# Designing a minibinder for an ascorbate-specific EIIA component

A histidine in a loop marks the site studied here on the target, the ascorbate-specific PTS system EIIA component from Eubacteriales. A 94-residue helical minibinder lies across it. All structures and binding outcomes below come from computation, and none is measured.

Target sequence: MITKYLEDQIQVLDTVGTWEESIEVAAQQLLKKNYITPNYVKSMIENINTNGPYVVIMPEVAIPHSRPEEGAKKTTVSFLKINDAVSYPEGKMIKLIFVLAATDSDNHLELISSLTDLLMDAEKVERLKDAKTVEEIKEIVRSVEV

Starting binder: QEEEEEEEIERKFEKVAKELEEIYERSPELRPFINLLLDALDYLMDEFERGGGRRPEDILRKLQRIQEILERLVRRSESREDREKFEERRRRRQ

A model of the two together, with the target as the first chain:
Amino acid sequence: MITKYLEDQIQVLDTVGTWEESIEVAAQQLLKKNYITPNYVKSMIENINTNGPYVVIMPEVAIPHSRPEEGAKKTTVSFLKINDAVSYPEGKMIKLIFVLAATDSDNHLELISSLTDLLMDAEKVERLKDAKTVEEIKEIVRSVEV
Amino acid sequence: QEEEEEEEIERKFEKVAKELEEIYERSPELRPFINLLLDALDYLMDEFERGGGRRPEDILRKLQRIQEILERLVRRSESREDREKFEERRRRRQ
């Protein structure tokens, strides 16, 4: 399920300057495809400023997202791997960023379901942290059953 | 009666929240995923409170879906732990 969204939406970088930049970079392909609006990116950043780094769900993994009305035009996911972890608020170090956008609560639940299938596999999560190429990441993501 | 339907839906929200919290306390390894489901539950609660002509059946279906995802998380977590314990015992026997 998540595999179909990520096919063209995987990036690998060595570094980014700030946590805000990491979200902007992770979301930029979605912006270019018109799957989200500029307000959606702004809203994801504002949510973290307001609520703290709640998007950090496990060591080195963040899942930025916002509500559909903030500018989600398509249900989709993008992924950014950063080789040199970036510091999120409260000193949380992040290497894996999944930006989620969903047009309604049903699709939101299905993205969460698919993402948890991947993230519950600790071996696959460690492989993602060690991966250096987009192709390596695609192979890991494809190994998650539907 | 509309008021009775809202009370049934509210009770279902409380039940699902309680189930999520029980697993959260019982299973530390699932806490990140329970937090994602709690976020989804909050999103659904906001949709319900806005009203907007949403049918009770639609809200109840979405709550059921959260429960199904939780059930799958629990089953998968138990299976993974069983496999890891089995592999540890195999190594020790060799």
């Amino acid at each position: 399920m998540i595999t179909k969204y990520l096919e063209d939406q995987i990036q690998v970088l060595d570094t980014v300057g700030t946590w805000e930049e990491s979200i902007e970079v992770a979301a930029q392909q979605l912006l270019k495809k018109n799957y989200i609006t500029p307000n959606y990116v702004k809203s994801m950043i504002e949510n973290i400023n307001t609520n703290g780094p709640y998007v950090v769900i496990m060591p080195e993994v963040a899942i930025p997202h916002s509500r559909p009305e903030e500018g989600a035009k398509k249900t989709t996911v993008s992924f950014l791997k950063i080789n040199d972890a970036v510091s999120y608020p409260e000193g949380k170090m992040i290497k894996l960023i999944f930006v989620l956008a969903a047009t309604d609560s049903d699709n939101h639940l299905e993205l969460i379901s698919s993402l948890t299938d991947l993230l519950m596999d600790a071996e696959k999560v460690e492989r993602l942290k060690d991966a250096k190429t987009v192709e390596e990441i695609k192979e890991i993501v494809r190994s998650v059953e539907v | 009666q509309e008021e009775e339907e809202e009370e049934e839906i509210e009770r279902k929200f409380e039940k699902v929240a309680k189930e999520l919290e029980e697993i959260y306390e019982r299973s530390p390894e699932l806490r990140p995923f329970i937090n994602l489901l709690l976020d989804a539950l909050d999103y659904l609660m906001d949709e319900f409170e806005r009203g907007g002509g949403r049918r009770p059946e639609d809200i109840l279906r979405k709550l059921q879906r959260i429960q199904e995802i939780l059930e799958r998380l629990v089953r998968r977590s138990e299976s993974r732990e069983d496999r890891e314990k089995f592999e540890e015992r195999r190594r020790r026997r060799q």

That histidine is the target's His65, which hydrogen-bonds to binder Asp39. The binder's second helix runs past it, while the third lies along a target helix bearing Leu109, Ser113 and Met120. Each design makes replacements in the template, the best binder so far, and is compared with it.

## Design 1

What does L30Y/A40I/I69L do to complex formation with the target?

Result: Complex formation is predicted to be strongly disfavoured, so the template stays. In helix 2, Tyr30 nearly loses the hold leucine has on target Met120, while Ile40 presses against target His108, Leu109 and Ile112, which alanine only grazes. In helix 3, Leu69 gives up target Leu109. Binder Phe33 and Leu36 also lose target Leu119 and Ile57, respectively. The bulkier residue 40 may wedge the surfaces apart, but no replacement is isolated.

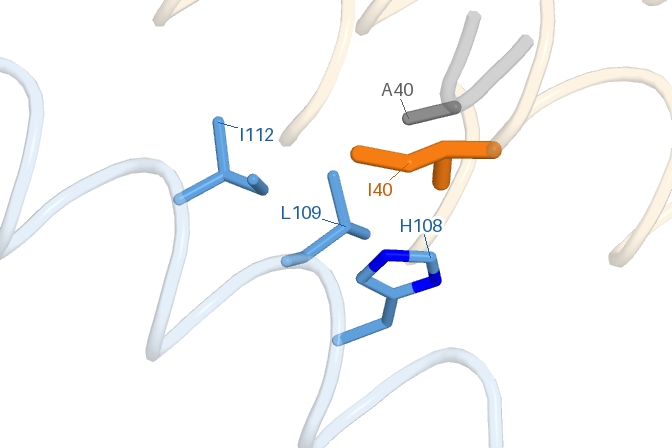
A40I beside target His108, Leu109 and Ile112, with the old side chain gray, the new one orange and target residues blue. The close-ups each come from a single predicted structure, whose polar contacts are dashed; some don't hold up in repeat predictions, and the text doesn't count them.

## Design 2

Does P32G weaken or strengthen binding?

Result: It strengthens predicted binding and becomes the template. Pro32, in helix 2, rests against target Ile57, whereas glycine merely brushes Val56 and Ile57. Binder Phe33 now reaches that isoleucine, and binder Arg65 gains a hydrogen bond to target Ser113. Removing the rigid ring may let the neighbouring phenylalanine settle in.

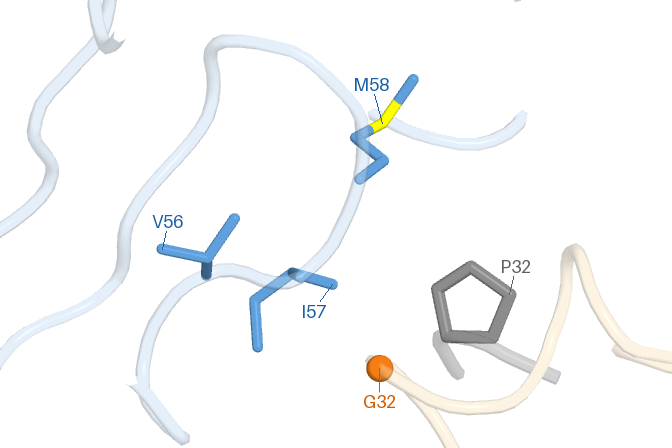
P32G near target Val56, Ile57 and Met58.

## Design 3

How does E47Y/R65E/I66Q look for binding?

Result: Very poor; predicted binding deteriorates sharply, and the template stays. No reliable bound arrangement emerges, so only the old contacts offer clues. Binder Glu47 hydrogen-bonds to target Ser105, Arg65 pairs with target Glu110, and both Arg65 and Ile66 cover target Leu109. Glu65 could repel Glu110, and polar Gln66 would suit the leucine poorly, though either explanation is an inference.

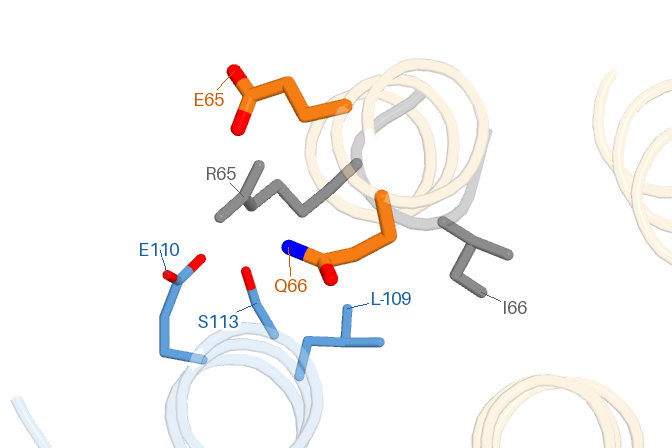
I66Q and R65E laid onto the earlier design's pose, with target Leu109, Glu110 and Ser113.

## Design 4

What is the effect of R65M on complex formation?

Result: It is predicted to leave complex formation essentially unaffected and is not kept. In helix 3, methionine preserves arginine's contact with target Leu109 but forfeits the salt bridge to Glu110 and the hydrogen bond to Ser113. Those polar links appear dispensable when a long side chain still covers the leucine.

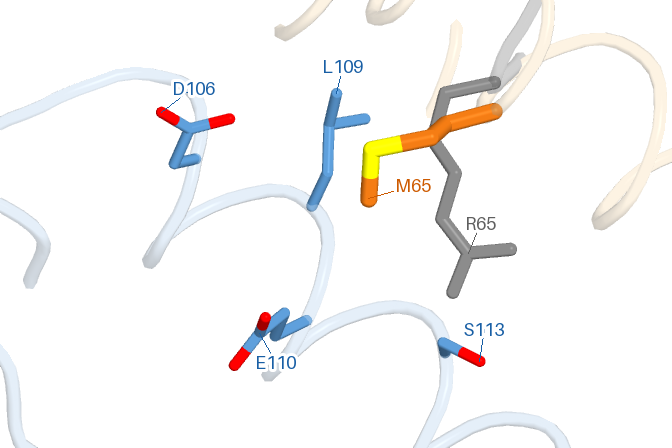
R65M with target Asp106, Leu109, Glu110 and Ser113.

## Design 5

Does L36F weaken or strengthen binding?

Result: Neither; predicted binding is steady, and the template stays. Binder Leu36, in helix 2, sits against target Ile57 and Ile112. Phenylalanine keeps these and extends to Ile63, His65 and Leu100. This largely hydrophobic hollow evidently has room for a ring, although filling it further brings no computed benefit.

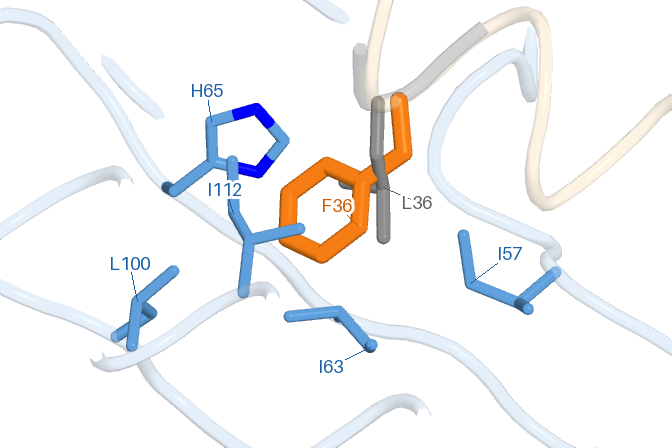
L36F among target Ile57, Ile63, His65, Leu100 and Ile112.

## Design 6

How does R92L look for binding?

Result: Unremarkable, with predicted binding about the same, so it is dropped. Position 92 lies near the end of binder helix 3, where neither arginine nor leucine makes lasting contact with the target. Losing a charge this far away probably matters little to the interface.

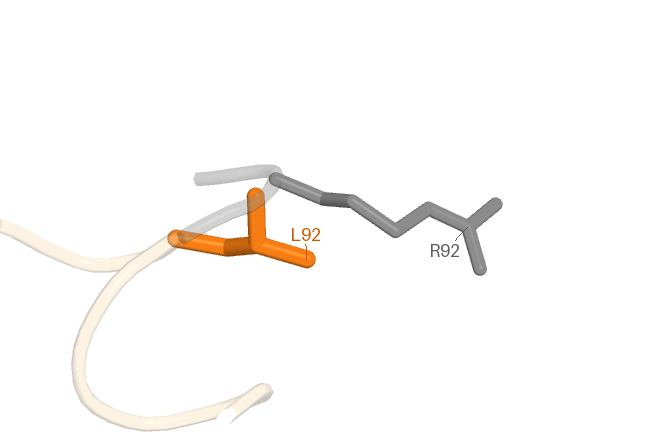
R92L, with the old binder laid onto the new pose and no target residue close enough to draw.

## Design 7

How is complex formation affected by R76Y?

Result: It is predicted to be largely unaffected, and the template stays. Binder Arg76, in helix 3, forms a salt bridge and a backbone hydrogen bond with target Asp117 and leans on Met120. Tyrosine retains only the methionine contact. Aromatic rings sit well against methionine, which may offset the lost polar bonds.

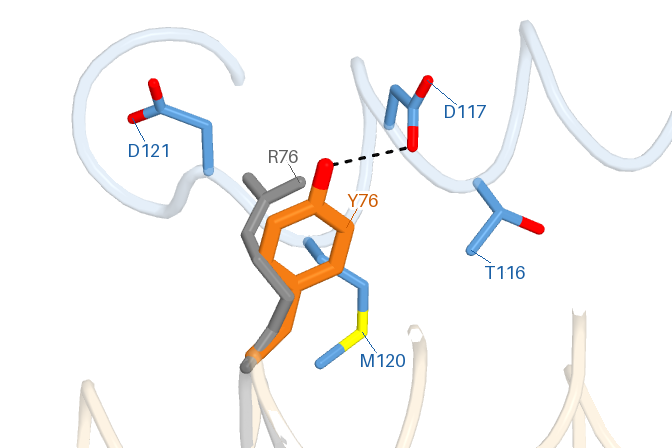
R76Y beside target Thr116, Asp117, Met120 and Asp121.

## Design 8

Does Y43F/R65L/R80N weaken or strengthen binding?

Result: Neither; modelled binding holds level, and none is kept. Lacking tyrosine's hydroxyl, binder Phe43 in helix 2 leaves target Arg67 and meets Asp104, while staying on Pro68 and Ser105. Binder Leu65 keeps only target Leu109, as methionine does, and residue 80 is peripheral before and after. The hydroxyl seems unnecessary in this combination.

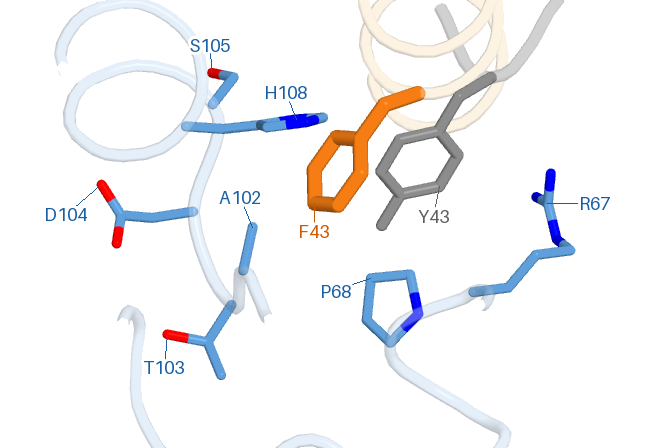
Y43F with target Arg67, Pro68, Asp104, Ser105 and His108.

## Design 9

How does Y43H/R61E/L73I look for binding?

Result: Unremarkable; predicted binding barely moves, and the template stays. Binder His43 leaves target Arg67 and Pro68 and hydrogen-bonds to His108 and the Thr103 backbone. In helix 3, Glu61 loses arginine's salt bridge to target Asp106, and Ile73 keeps target Thr116 but not Met120. The new bonds may balance these losses.

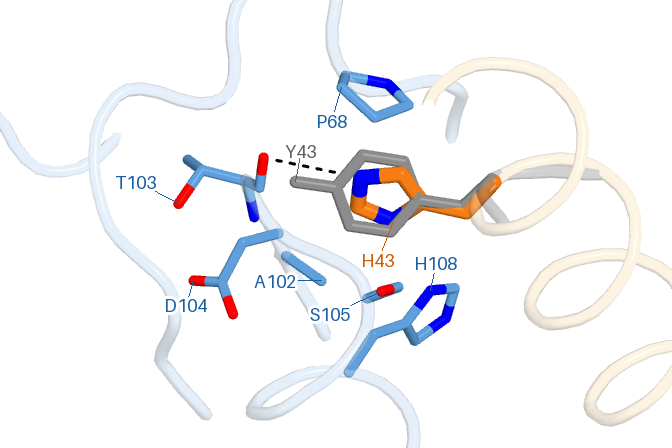
Y43H, with the old binder laid onto the new pose, near target Pro68, Thr103, Asp104, Ser105 and His108.

## Design 10

What does L37H/R76G do to complex formation?

Result: Complex formation is predicted to be disfavoured, so the template stays. In helix 2, His37 pushes against target Ile112 and Thr116, where leucine only skims Ile112. Binder Gly76 abandons both target Asp117 and Met120. Since Tyr76 manages without Asp117, likelier causes are the uncovered methionine, glycine's poor fit in a helix, or a polar histidine against a nonpolar surface.

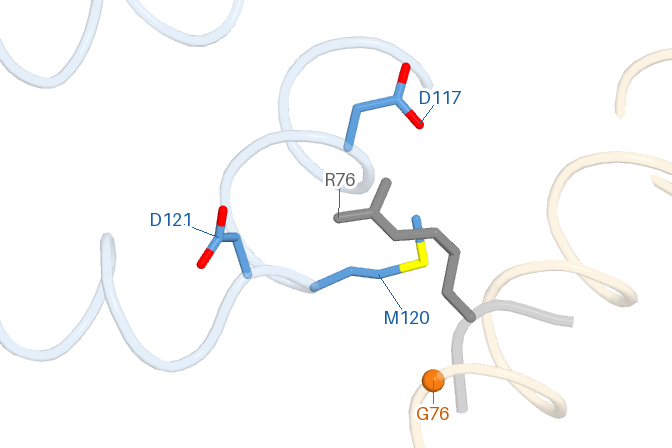
R76G near target Asp117, Met120 and Asp121.

## Design 11

Does R65H weaken or strengthen binding?

Result: Neither; predicted binding is steady, and arginine remains. The binder's new histidine touches target Leu109 but loses Glu110 and Ser113. Elsewhere, binder Arg54 takes over from Arg61 in pairing with target Asp106. Again, covering Leu109 appears sufficient at position 65.

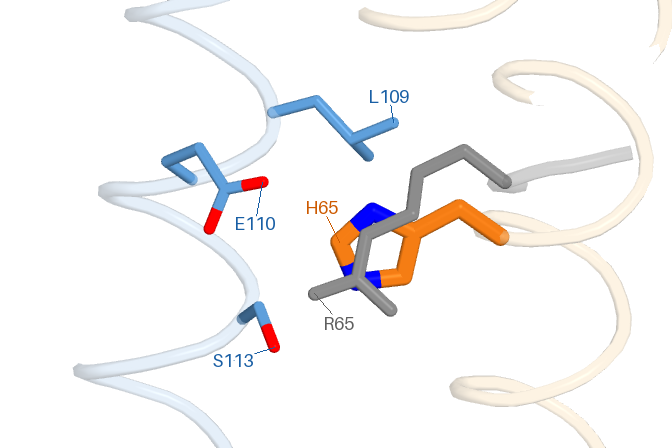
R65H with target Leu109, Glu110 and Ser113.

## Design 12

How does R72N/L73I look for binding?

Result: Promising; predicted binding improves, and this becomes the template. In helix 3, Arg72 hydrogen-bonds to target Ser113 and forms a salt bridge with Asp117, while the shorter Asn72 simply hydrogen-bonds to Asp117. Binder Ile73 meets target Thr116 and Met120, just as leucine does. These contacts do not explain the gain, and neither replacement is tested alone.

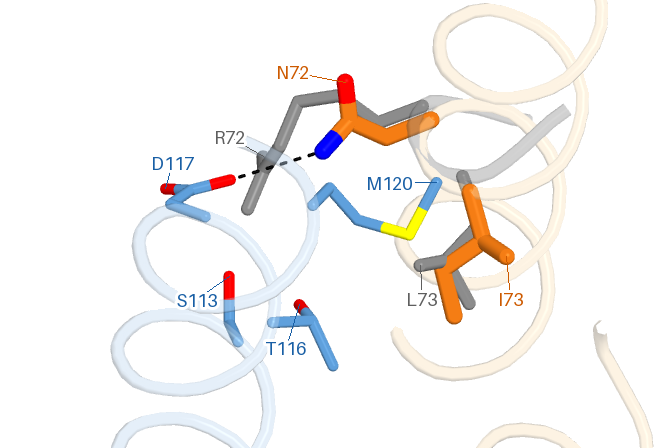
L73I and R72N facing target Ser113, Thr116, Asp117 and Met120.

## Design 13

What is the effect of F33W/D42E/Y43M on complex formation?

Result: The set is predicted to leave it about the same and is not kept. Binder Trp33 retains phenylalanine's target partners, Ile57, Thr116, Leu119 and Met120, and adds Ile63, Ile112 and Leu115. Also in helix 2, the longer Glu42 forms a salt bridge with target Arg67, which Met43 no longer touches. Binder Arg61 and Lys62 lose their bonds to target Asp106 and Ser105, perhaps cancelling the gains.

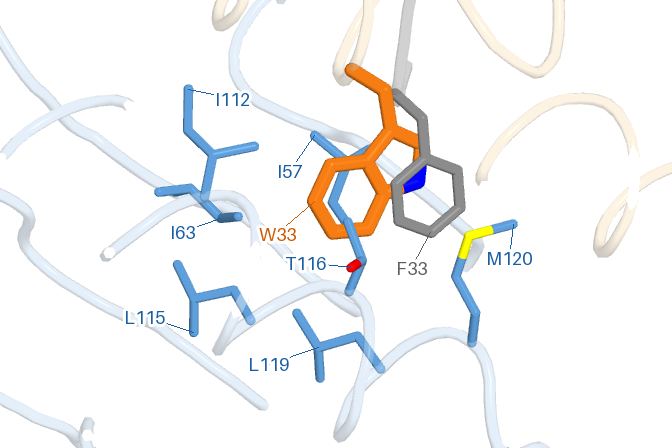
F33W among target Ile57, Ile63, Ile112, Leu115, Thr116, Leu119 and Met120.

## Design 14

Does F33N/R65A weaken or strengthen binding?

Result: It greatly weakens predicted binding, and the template stays. Small, polar Asn33 scarcely reaches the hydrophobic target patch that phenylalanine fills. Binder Ala65 nearly lets go of target Leu109, unlike the tolerated methionine, leucine and histidine, and binder Ile69 slips off it too. Both replacements strip away nonpolar contact, so either could be responsible.

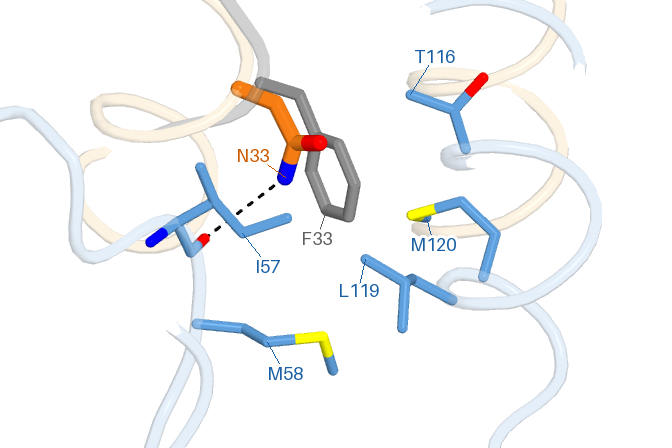
F33N near target Ile57, Met58, Thr116, Leu119 and Met120.

## Design 15

How does L36G/R65A/R80Q look for binding?

Result: Very poor; predicted binding falls steeply, and all three are discarded. Binder Gly36 vacates the hollow by target Ile57 and Ile112 and may loosen helix 2. Ala65 again hardly reaches target Leu109, and Gln80 loses the hydrogen bond that this template's arginine makes to the target's Met120 backbone. Lost hydrophobic contact is a plausible cause, but Ala65 appears in both this design and the previous one, so its share is unresolved.

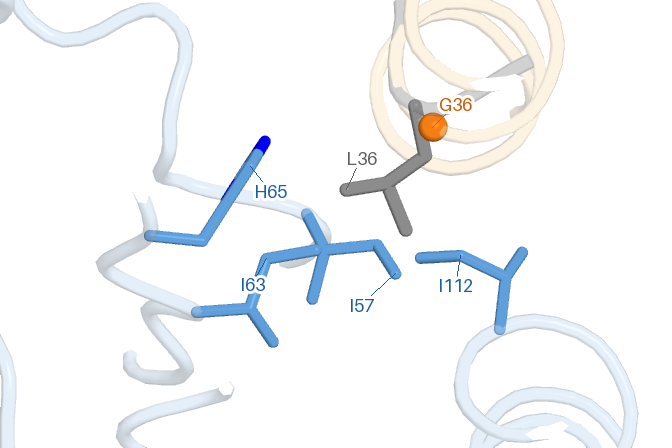
L36G near target Ile57, Ile63, His65 and Ile112.

## Design 16

How is complex formation affected by L36V/E47V/K62L?

Result: Complex formation is predicted to be favoured, and this becomes the template. Binder Val36 keeps target Ile57 and Ile112 and adds Ile63, while Val47 gives up glutamate's hydrogen bond to target Ser105. In helix 3, Leu62 loses lysine's bond to that serine but nestles against target Ser105, Asp106 and Leu109. Binder Phe33 also gains target Met58. A snugger nonpolar fit may explain the improvement, though no single replacement can be credited.

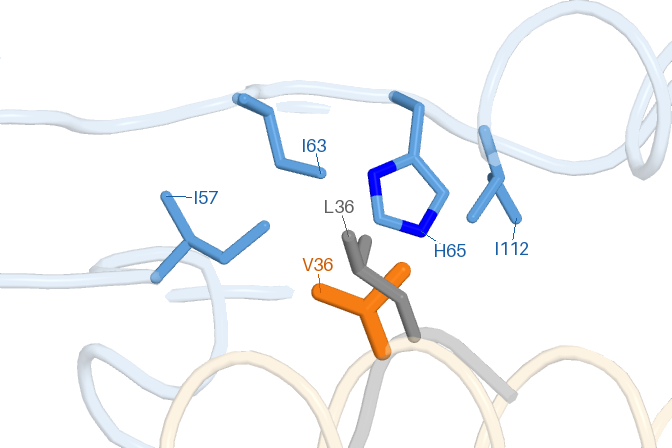
L36V with target Ile57, Ile63, His65 and Ile112.

## Design 17

Does N35W weaken or strengthen binding?

Result: Neither; predicted binding is steady, and asparagine remains. At position 35 in binder helix 2, both side chains only brush target Tyr54, and with tryptophan present, binder Asp39 loses contact with that tyrosine. The large ring seems to find no useful surface here.

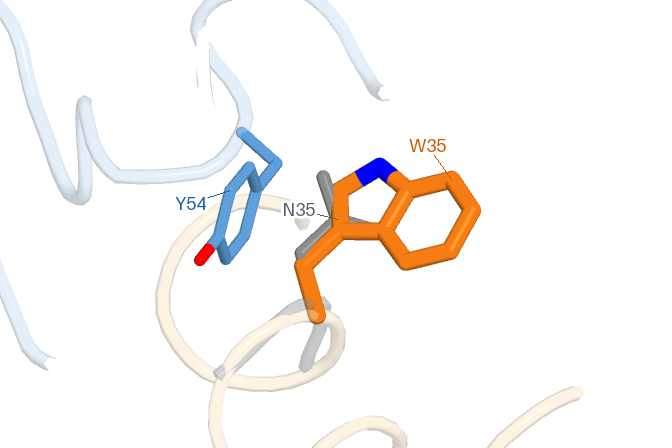
N35W beside target Tyr54.

## What the predictions favour

The best binder is design 16, which carries P32G/L36V/E47V/K62L/R72N/L73I. It is predicted to bind far better than the starting binder, with a confidently modelled interface.

Final binder: QEEEEEEEIERKFEKVAKELEEIYERSPELRGFINVLLDALDYLMDVFERGGGRRPEDILRLLQRIQEILENIVRRSESREDREKFEERRRRRQ

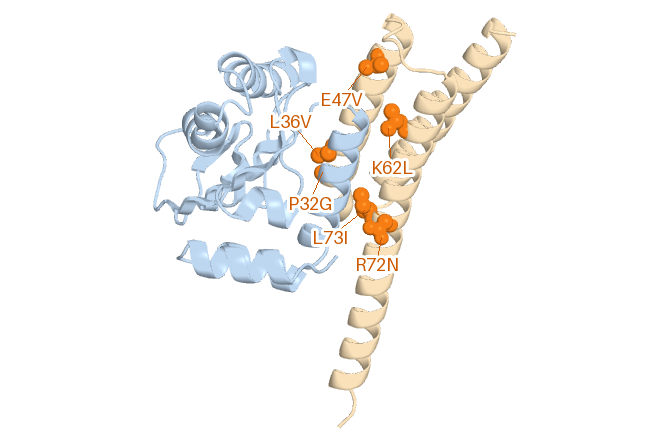
The final complex, with the target pale blue, the binder pale orange and side chains that differ from the start as orange spheres.

The predictions favour hydrophobic cover in two places. On binder helix 2, an aromatic residue at 33 and a nonpolar one at 36 fill the target surface formed by Ile57, Ile63, Ile112, Leu119 and Met120. Glycine does better than proline at 32, and valine appears enough at 36. On helix 3, binder Leu62, Ile66, Ile69 and a sizeable side chain at 65 surround target Leu109, while Ile73 meets target Thr116 and a large residue at 76 covers Met120.

Polar contacts frame this core. Binder Asp39 bonds to target His65, Asp46 to Arg67, Arg50 to Glu69 and Asn72 to Asp117, although the first three are never varied. The salt bridges from binder 65 and 76 can each be given up at little predicted cost, and binder 43 accepts several side chains.

The models argue against shrinking binder 33, 36, 65 or 76 until it no longer reaches the target, putting an acid opposite target Glu110, or crowding binder 40, although each warning comes from combined replacements. They favour keeping the hydrophobic surface closely covered, and show no gain from extra bulk alone.